The target is a DUF2617 family protein from the Terrabacteria group. Its site spans strands and neighbouring loops and helical turns, mixing charged side chains with aromatic ones. The binder is a helical minibinder of 87 residues.

Target sequence: MTSAAPGPDPHQLHPDHLPTPFTAAEIRAGCPPGRTLRFRIERAGEEPMIRVSRYAEVDGEGAVQESWAEDLDGGGLSEPERERSTWLELQEHASFPRAITERGEEELSIPSGRFACLRYTRTDPDAVWRFWFARELPGQPVRYEREVSGEIVFSAILIDNTP

Starting binder: KKEYSIEEQIELLKFFAENPEAKHYFIQLSPSIRRYIKAAVEAYEKGDKETAEEFLEKLKKSLLARGGSFEEFMEMLESLYKYKEKQ

Predicted starting complex, target first:
Amino acid sequence: MTSAAPGPDPHQLHPDHLPTPFTAAEIRAGCPPGRTLRFRIERAGEEPMIRVSRYAEVDGEGAVQESWAEDLDGGGLSEPERERSTWLELQEHASFPRAITERGEEELSIPSGRFACLRYTRTDPDAVWRFWFARELPGQPVRYEREVSGEIVFSAILIDNTP
Amino acid sequence: KKEYSIEEQIELLKFFAENPEAKHYFIQLSPSIRRYIKAAVEAYEKGDKETAEEFLEKLKKSLLARGGSFEEFMEMLESLYKYKEKQ
């Protein structure tokens, strides 16, 4: 137990899960107050929208995130939601069960940049989810999608990351 | 597109919150979403249908704010529920 040399692997939150792409400490370091992410969301049969996520307040224990949805013209589609989470809780979001999840490496080119990613592919009973975590952008995935019966029915792609 | 009665919504949400095999998915939700789910189920079980509906509406709005869809969420829960029944 030291900050200089890990005893147990801090990416391993549960013995029957895969290691997380980031530790709580890495997420904290990558999420200064004011960091704002915008994702283009596409859902089959619906108009695209923008998901916005902002780290409004941060401290040593966690963050208050603000989330809301906009149309492509910047009009509000939802009321803003605020939520306080610990850094460990934020790490927990990317703790996937080993039995149904495969992890790989992939370089991803998307509108916001070109990223070396860890991709997690989780196979649920009716769908496959994919999550791409860019090594240089600790926190949320830069792309995620849901596939049903061979068809992408939901996708989210990071279009802006403002530190 | 399937519509779910309030009874079906509560049944699926309760399964999701209480089933050990759904735990991996439930703990990946934000704390607010988990709180709204539990509150809706608890209110409904006490016979307070109006309060349950209020929390279901909060759940819907919160999912939308996070780029999600209540309809998609409920379909996913139903699929997990049916898969468990076949085990």
């Amino acid at each position: 137990m030291t900050s200089a040399a890990p005893g147990p692997d801090p990416h391993q939150l549960h013995p029957d899960h895969l290691p997380t792409p980031f530790t709580a400490a890495e997420i904290r370091a990558g999420c200064p107050p004011g960091r704002t992410l915008r994702f283009r969301i596409e859902r089959a049969g619906e108009e695209p929208m923008i998901r916005v996520s902002r780290y409004a307040e941060v401290d040593g224990e966690g963050a208050v995130q603000e989330s809301w949805a906009e149309d492509l013209d910047g009009g509000g589609l939802s009321e803003p939601e605020r939520e306080r989470s610990t850094w460990l809780e934020l790490q927990e979001h990317a703790s996937f069960p080993r039995a149904i999840t495969e992890r790989g490496e992939e370089e991803l080119s998307i509108p916001s940049g070109r990223f070396a990613c860890l991709r997690y592919t989780r196979t649920d009973p009716d769908a496959v989810w994919r999550f791409w975590f860019a090594r240089e952008l600790p926190g949320q995935p830069v792309r995620y999608e849901r596939e049903v019966s061979g068809e992408i029915v939901f996708s989210a792609i990071l279009i802006d990351n403002t530190p | 597109k399937k519509e779910y009665s309030i009874e079906e919504q509560i049944e699926l949400l309760k399964f999701f919150a209480e089933n050990p095999e759904a735990k991996h998915y439930f703990i990946q939700l934000s704390p607010s979403i988990r709180r709204y789910i539990k509150a809706a189920v608890e209110a409904y079980e006490k016979g307070d249908k109006e309060t349950a509906e209020e929390f279901l509406e909060k759940l819907k709005k919160s999912l939308l704010a996070r780029g999600g869809s209540f309809e998609e969420f409920m379909e996913m829960l139903e699929s997990l529920y049916k898969y468990k029944e076949k085990q």

All structures and binding outcomes here are computer predictions, not measurements. Each trial changes the current lead, the best binder so far, beginning with the starting design. Changed residues are always the binder's, and the partners they touch are the target's.

## Trial 1

What does Lys1→Leu/Tyr25→Ala/Pro31→Leu/Leu64→Glu do? Lys1 grazes Glu46, Tyr25 lies against Arg122 and hydrogen-bonds to Asp124, Pro31 rests on Glu83, and Leu64 meets Ser78.

The set is predicted to weaken binding greatly. The variant cannot be placed reliably on the target, so no contacts reveal which change is responsible.

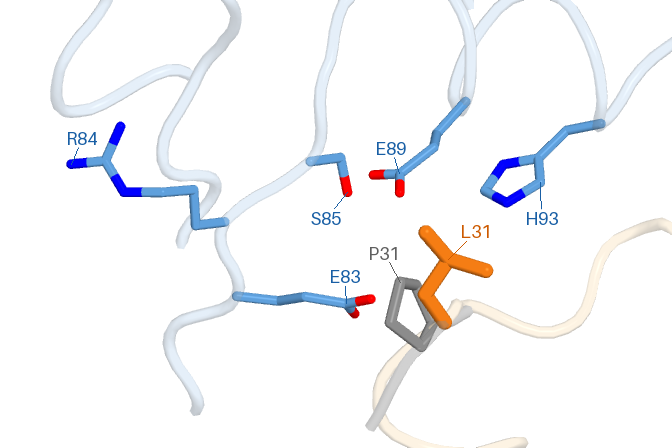
Pro31→Leu near target Glu83, Arg84 and Glu89, with the old side chain gray, the new one orange and target residues blue. These views use one predicted model apiece and draw its polar contacts as dashes; the text counts only contacts that most of the models share.

## Trial 2

How does His24→Ile/Tyr25→Phe/Ser32→Val/Leu64→Thr fare? His24 sits against Pro97 and Leu64 against Ser78, while Tyr25 hydrogen-bonds to Asp124 and Ser32 to Glu83.

It ranks worse. Ile24 has no lasting partner, Phe25 and Thr64 only brush the target, and Val32 touches Glu83 without bonding. Losing hydroxyls beside acidic residues may contribute, as may looser packing.

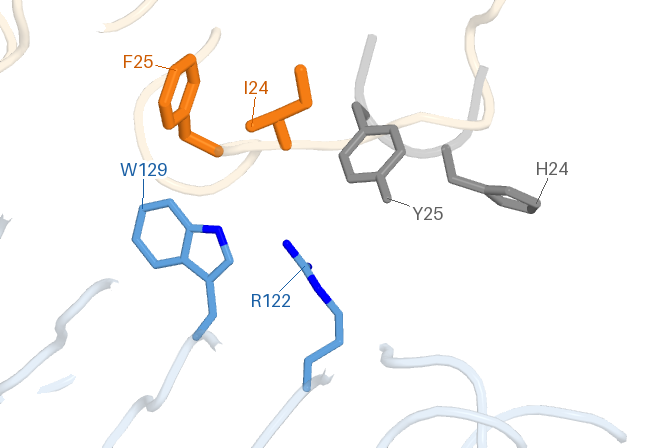
Tyr25→Phe/His24→Ile near target Arg122 and Trp129, with the old binder overlaid on the new pose.

## Trial 3

What follows from His24→Lys/Tyr25→Lys/Gln28→Leu/Gly68→Glu? His24 meets Pro97, Tyr25 meets Arg122 and Asp124, loop residue Gln28 hydrogen-bonds to His93 and Arg122, and Gly68 skims Arg43.

The variant comes out behind in the prediction. Lys25 forms a salt bridge with Asp126, but this apparently cannot offset Lys24 leaving Pro97 and Leu28 merely leaning on His93.

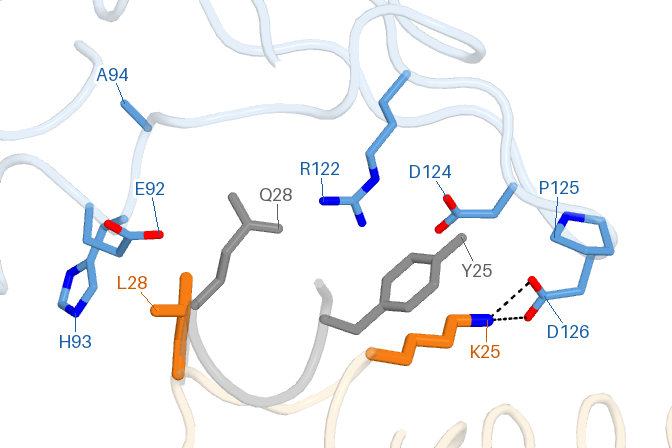
Tyr25→Lys/Gln28→Leu near target His93, Arg122, Asp124 and Asp126.

## Trial 4

Where does His24→Asn/Ser32→Asn/Arg66→Asp/Ser79→Phe rank? His24 touches Pro97, Ser32 and Arg66 both engage Glu83, and Ser79 hydrogen-bonds to Asp126.

It ranks far worse, with no dependable pose. Putting an acid where arginine pairs with Glu83 plausibly causes repulsion, though the other changes may share the blame.

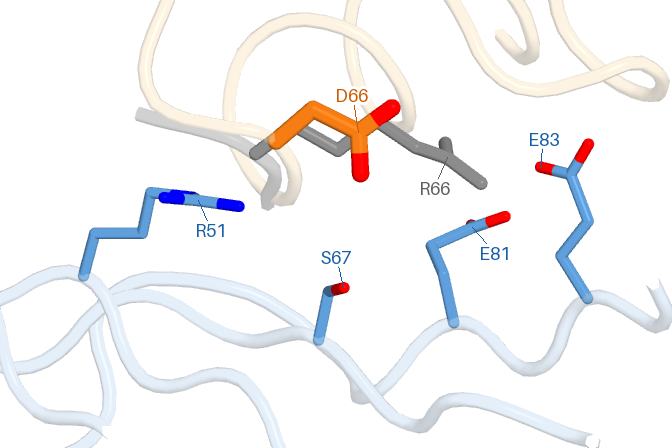
Arg66→Asp near target Glu81 and Glu83, overlaid on the earlier pose.

## Trial 5

What is the effect of His24→Tyr/Lys46→Ala? His24, in helix 2, rests on Pro97, while Lys46, in helix 3, has no regular partner.

The pair is predicted to strengthen binding and becomes the current lead. Tyr24 lies against His17 and Pro97, the backbones of Tyr24 and Tyr25 hydrogen-bond to Arg122, and binder Met76 settles on Trp129. Since Ala46 stays clear of the target, the larger ring is the likelier cause, although it is not tested alone.

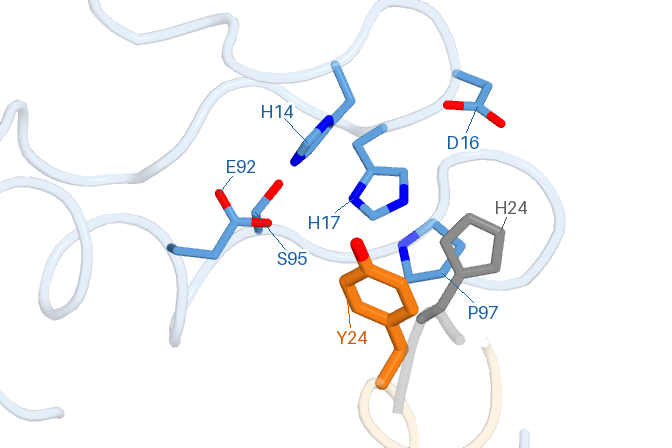
His24→Tyr near target His14, His17, Glu92 and Pro97.

## Trial 6

How does Ile27→Glu/Ser32→Ala/Leu64→Ala/Ser79→Asn compare? In the current lead, Ile27 nestles against Trp129, Phe131 and Tyr144, and Leu64 against Ala69 and Ser78. Ser32 hydrogen-bonds to Glu83, and Ser79 to Asp126.

It falls far behind in the prediction, and its placement is uncertain. Burying a charge in the aromatic patch is probably costly, and the alanines remove further contact groups.

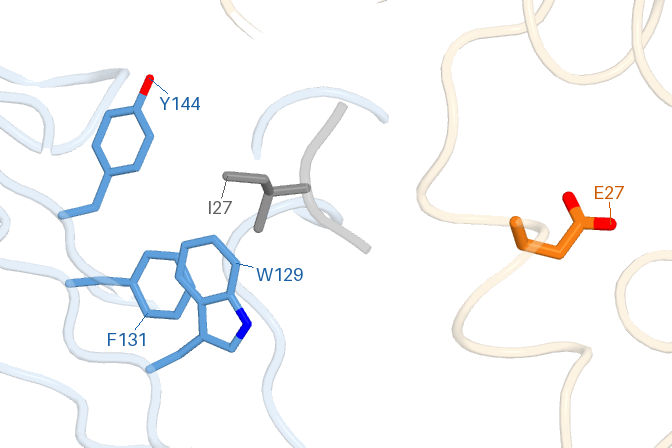
Ile27→Glu near target Trp129, Phe131 and Tyr144, overlaid on the earlier pose.

## Trial 7

What happens with Tyr24→Phe/Ser30→Asn/Ala65→Lys/Glu72→His? Tyr24 meets His17 and Pro97, Ser30 touches Glu83, Ala65 shares a backbone hydrogen bond with Trp68, and Glu72 pairs with Arg43 and Arg146.

Predicted binding weakens sharply, and no trustworthy pose emerges. Removing the acid that faces the arginines is one possible cause, and losing the tyrosine hydroxyl is another.

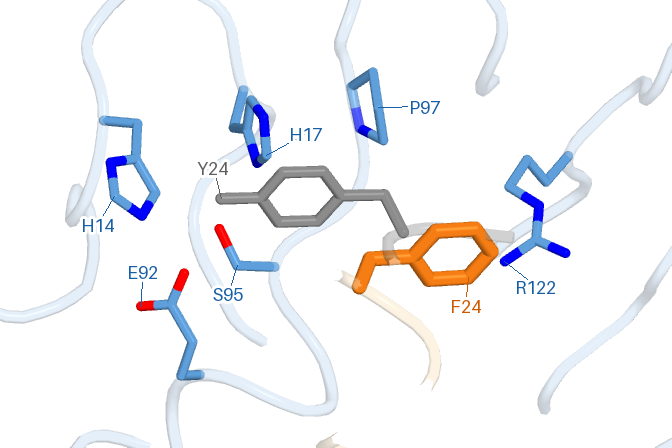
Tyr24→Phe near target His17, Pro97 and Arg122, overlaid on the earlier pose.

## Trial 8

What comes of Ser32→Thr/Tyr83→Phe? Ser32 hydrogen-bonds to Glu83, and the binder's Tyr83, in helix 5, covers Pro125.

The variant ranks about the same and is not kept. Thr32 preserves the hydrogen bond and Phe83 the packing, which probably explains the tie. Binder Glu72 loses its bridge to Arg146 without evident cost.

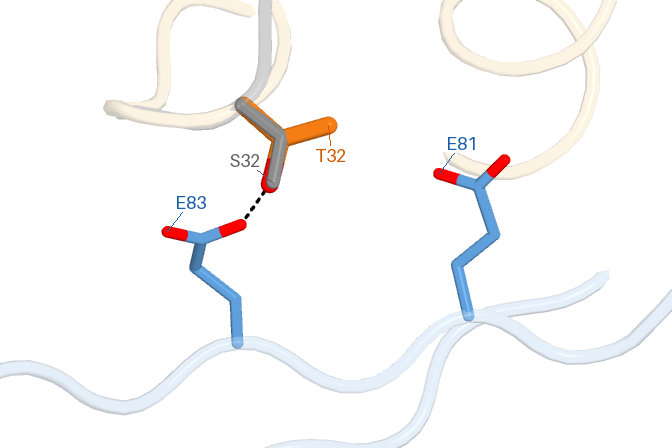
Ser32→Thr near target Glu81 and Glu83.

## Trial 9

How does the binder respond to Tyr25→His/Lys61→Phe/Leu64→Ile/Ala65→Gly? Tyr25 lies on Ile100 and Asp124. In helix 4, Lys61 grazes Glu81, Leu64 meets Ala69 and Ser78, and Ala65 meets Trp68 and Glu81.

It ranks worse. His25 hydrogen-bonds to Asp124, but Phe61 and Ile64 make only glancing contact, and Gly65 keeps Trp68 while losing Glu81. Looser packing along helix 4 is a reasonable explanation.

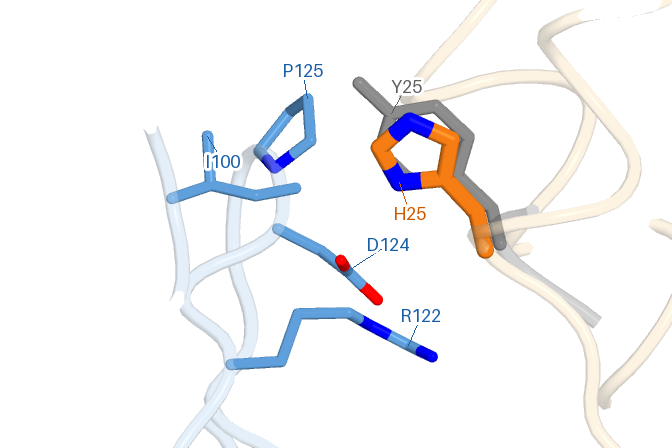
Tyr25→His near target Ile100, Arg122 and Asp124.

## Trial 10

Where does Tyr24→Asn/Leu29→Met/Ala65→Arg/Glu72→Gln land? Tyr24 contacts His17, Pro97 and Arg122, Leu29 brushes His93, Ala65 meets Trp68 and Glu81, and Glu72 bridges Arg43 and Arg146.

It comes out behind in the prediction. Arg65 gains a salt bridge to Glu81 but lacks the backbone bond to Trp68, Asn24 disengages, and Gln72 trades the arginines for the Val153 backbone. The losses seem to outweigh the gains.

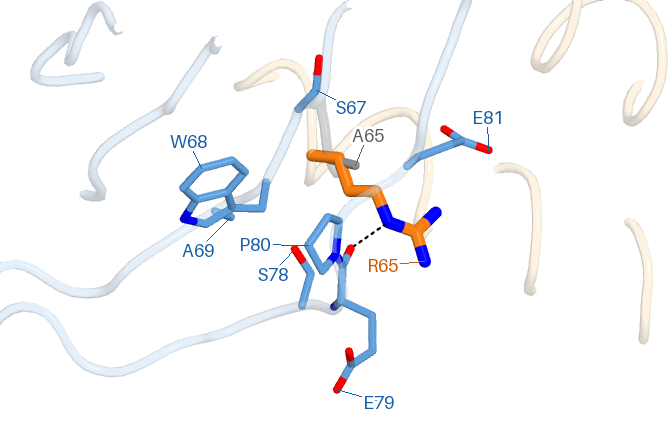
Ala65→Arg near target Ser67, Trp68, Glu79 and Glu81.

## Trial 11

What does Tyr25→Ala/Ser79→Glu bring? Tyr25 touches Ile100 and Asp124 and bonds to Arg122 through its backbone, while Ser79 hydrogen-bonds to Asp126.

Predicted binding is essentially unchanged, and the current lead stays. Ala25 scarcely reaches Arg122, and Glu79 rests against Asp126. The ring at 25 thus appears dispensable here, which casts suspicion on the other changes in trial 1.

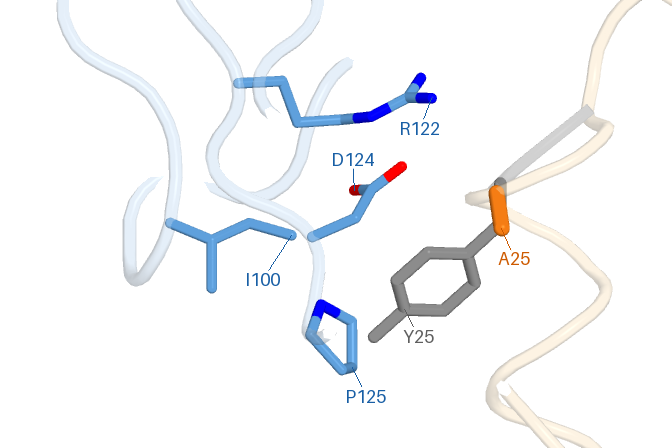
Tyr25→Ala near target Ile100, Arg122 and Asp124.

## Trial 12

How does Tyr25→Arg/Ser30→Val perform? Tyr25 meets Ile100, Arg122 and Asp124, and loop residue Ser30 leans on Glu83.

It draws level in the prediction and is not carried forward. Arg25 retains the backbone bond to Arg122 and lies along Asp124 and Pro125, while Val30 still touches Glu83. Both positions seem to allow some variety.

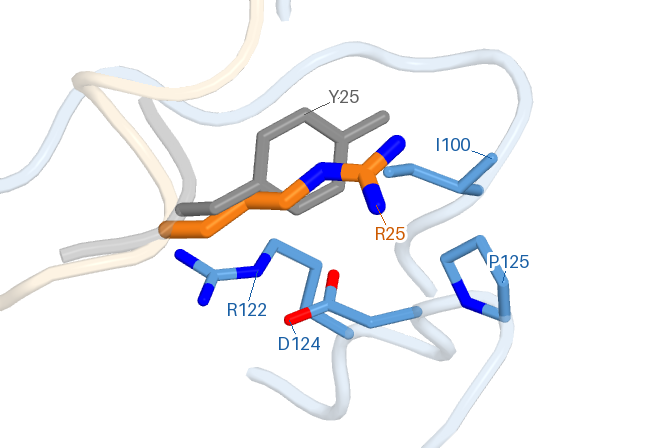
Tyr25→Arg near target Arg122, Asp124 and Pro125.

## Trial 13

What results from Tyr25→Trp/Ala65→Arg/Arg66→Lys/Gly68→Asp? Tyr25 rests on Ile100 and Asp124, Ala65 bonds to the Trp68 backbone, Arg66 pairs with Glu81 and Glu83, and Gly68 skims Arg43.

The variant ranks far worse, despite new salt bridges from Arg65 to Glu81 and Asp68 to Arg43. The Trp68 backbone bond disappears, Lys66 bridges only Glu83, and binder Leu64 loses its packing, suggesting that helix 4 sits less well.

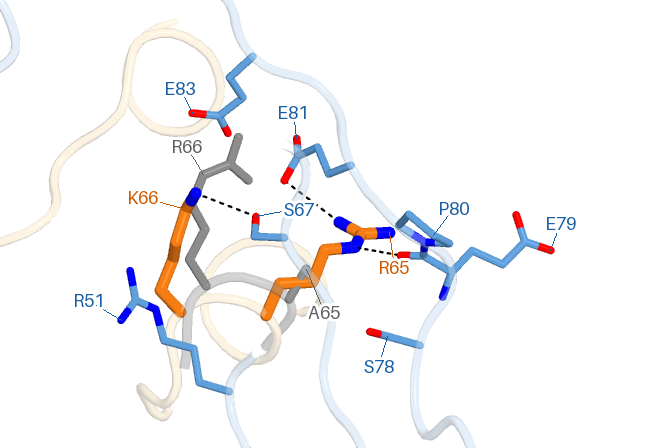
Ala65→Arg/Arg66→Lys near target Ser67, Glu79, Glu81 and Glu83.

## Trial 14

How does Ser32→Tyr/Ser62→His/Ala65→Val/Gly67→Gln turn out? Ser32 and Ser62 hydrogen-bond to Glu83 and Glu81 respectively, as the backbones of Ala65 and Gly67 do to Trp68 and Arg43.

These changes are predicted to weaken binding severely, leaving the pose unresolved. Each enlarges a small residue close to the target, so crowding is a likely reason.

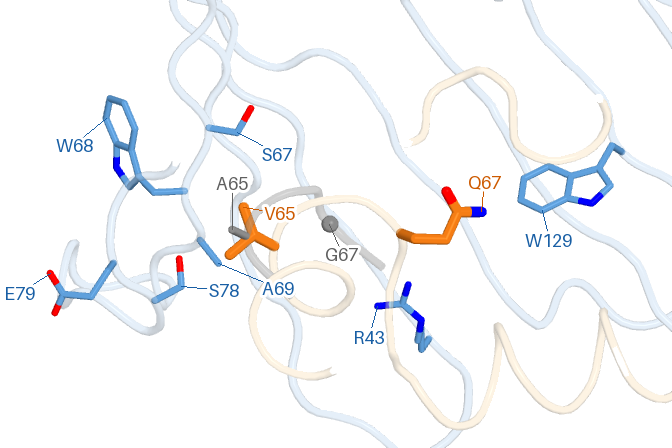
Ala65→Val/Gly67→Gln near target Arg43 and Trp68, overlaid on the earlier pose.

## Trial 15

What about Leu64→Pro/Glu72→Tyr? Leu64 sits against Ala69 and Ser78, and Glu72 pairs with Arg43 and Arg146.

The pair comes out far behind in the prediction. Tyr72 rests on Phe154 in place of the salt bridges, Pro64 keeps only Ser78, and binder Ala65 loses its Trp68 bond. Proline may distort helix 4, compounding the loss of charge pairing.

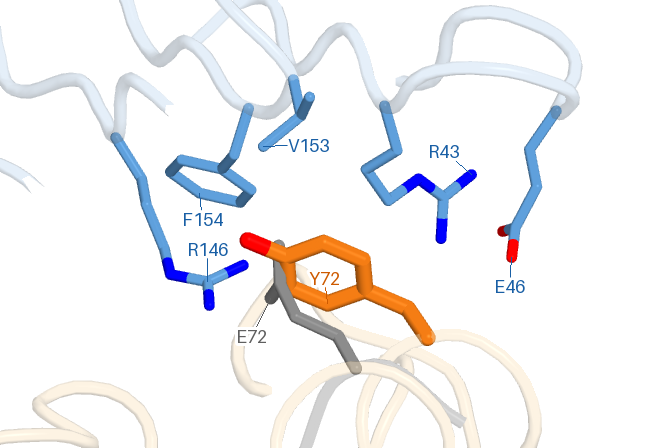
Glu72→Tyr near target Arg43, Arg146 and Phe154.

## Trial 16

Where does Ala22→Leu/Pro31→Lys/Lys49→Arg/Tyr83→Ala place? Pro31, at the start of helix 3, touches Glu83, and binder Tyr83 covers Pro125. Ala22 and Lys49 have no persistent partners.

It ranks better and becomes the current lead. Lys31 forms a salt bridge with Glu89 and hydrogen-bonds to Glu83 and the Arg84 backbone. Ala83 still meets Pro125, Leu22 and Arg49 remain unengaged, and binder Tyr24 gains a hydrogen bond to His14. A positive charge in this acidic area probably helps most, though no variant isolates it.

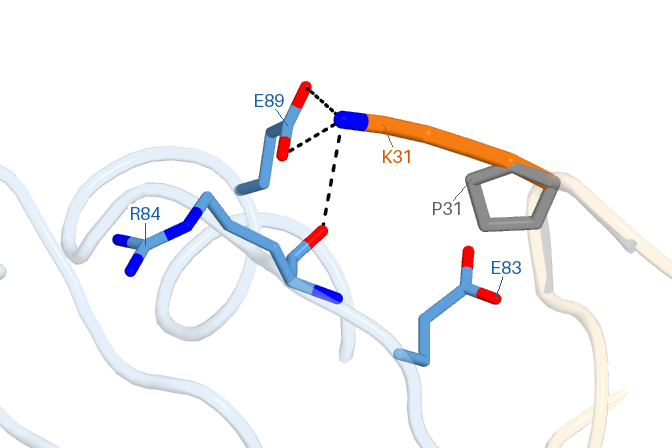
Pro31→Lys near target Glu83, Arg84 and Glu89.

## Trial 17

How does Lys61→Thr/Leu64→Phe/Gly67→Asp/Glu72→Ala do? Lys61 grazes Glu81, Leu64 meets Ala69 and Ser78, the Gly67 backbone bonds to Arg43, and Glu72 bridges Arg43 and Arg146.

It ranks far worse. Asp67 pairs with Arg51 and Phe64 reaches Met49, but Ala72 cannot form salt bridges, binder Ala65 loses Trp68, and binder Arg66 loses Glu81. The new contacts apparently cannot replace the old arrangement.

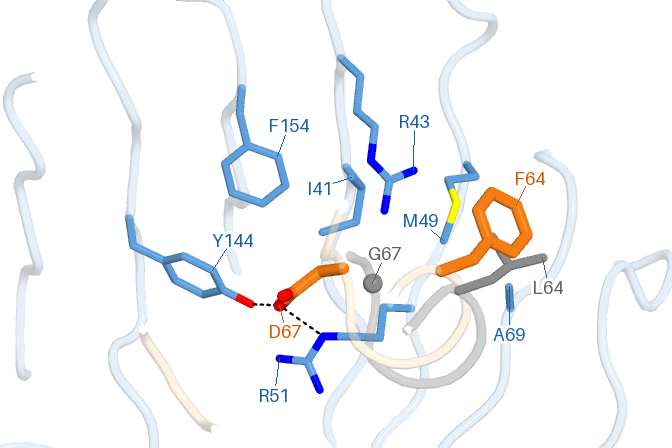
Gly67→Asp/Leu64→Phe near target Met49, Arg51, Ala69 and Tyr144.

## Trial 18

What does Lys23→Asp/Leu64→Ile/Arg66→Gln/Lys84→Val yield? Neither lysine holds the target, whereas Leu64 touches Ala69 and Ser78, and Arg66 pairs with Glu81 and Glu83.

The set is predicted to weaken binding. Ile64 and Gln66 only brush the surface, while Asp23 and Val84 stay unengaged. Lost charge pairing and looser packing probably both contribute.

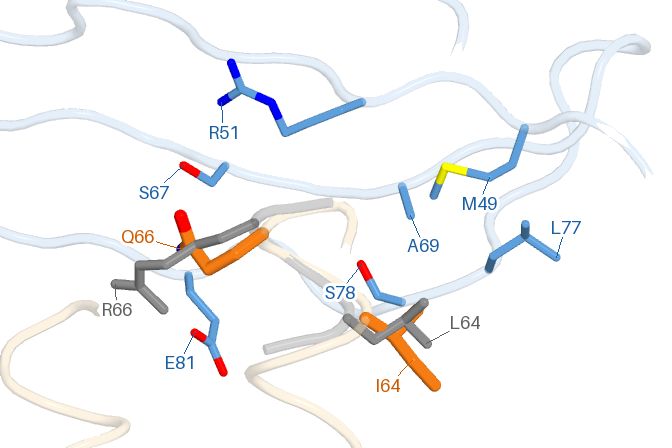
Leu64→Ile/Arg66→Gln near target Ala69, Ser78 and Glu81.

## What the target wants

The best design overall comes from trial 16 and carries Ala22→Leu/His24→Tyr/Pro31→Lys/Lys46→Ala/Lys49→Arg/Tyr83→Ala. It ranks better than the start, with a confidently predicted interface.

Final binder: KKEYSIEEQIELLKFFAENPELKYYFIQLSKSIRRYIKAAVEAYEAGDRETAEEFLEKLKKSLLARGGSFEEFMEMLESLYKAKEKQ

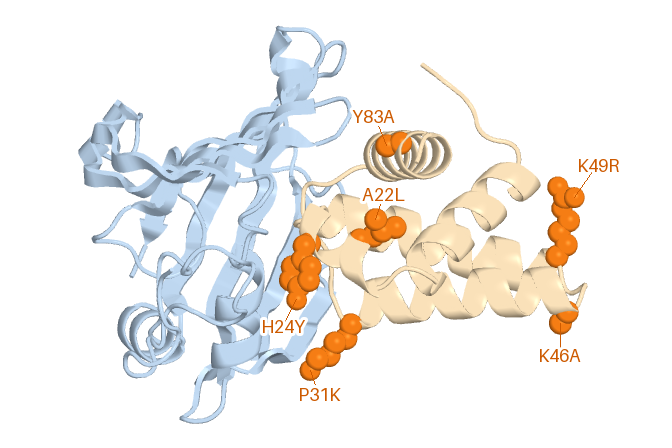
The final complex, with the target pale blue, the binder pale orange and side chains that differ from the start as orange spheres.

Because changes come in groups, preferences at single positions are inferences. The predictions favor matching the target's charges: Lys31 toward Glu89, Arg66 toward Glu81 and Glu83, and Glu72 toward Arg43 and, less critically, Arg146. Small hydroxyl side chains at binder positions 32 and 62 add hydrogen bonds to the acidic strand.

They also favor tyrosine at 24 against His17 and Pro97, where it can hydrogen-bond to His14 and Glu92, nonpolar Ile27 on the aromatic patch, and Leu64 against Ala69 and Ser78. Small Ala65 and Gly67 appear to let the binder's backbone reach Trp68 and Arg43. Binder positions 25, 30, 79 and 83 accept some substitution.

The predictions disfavor sets that put an acid at 27 or 66, add bulk at 65 or 67, replace Leu64 or Tyr24, or remove the charge at 66 or 72. A new salt bridge does not rescue any variant that gives up the backbone bond to target Trp68.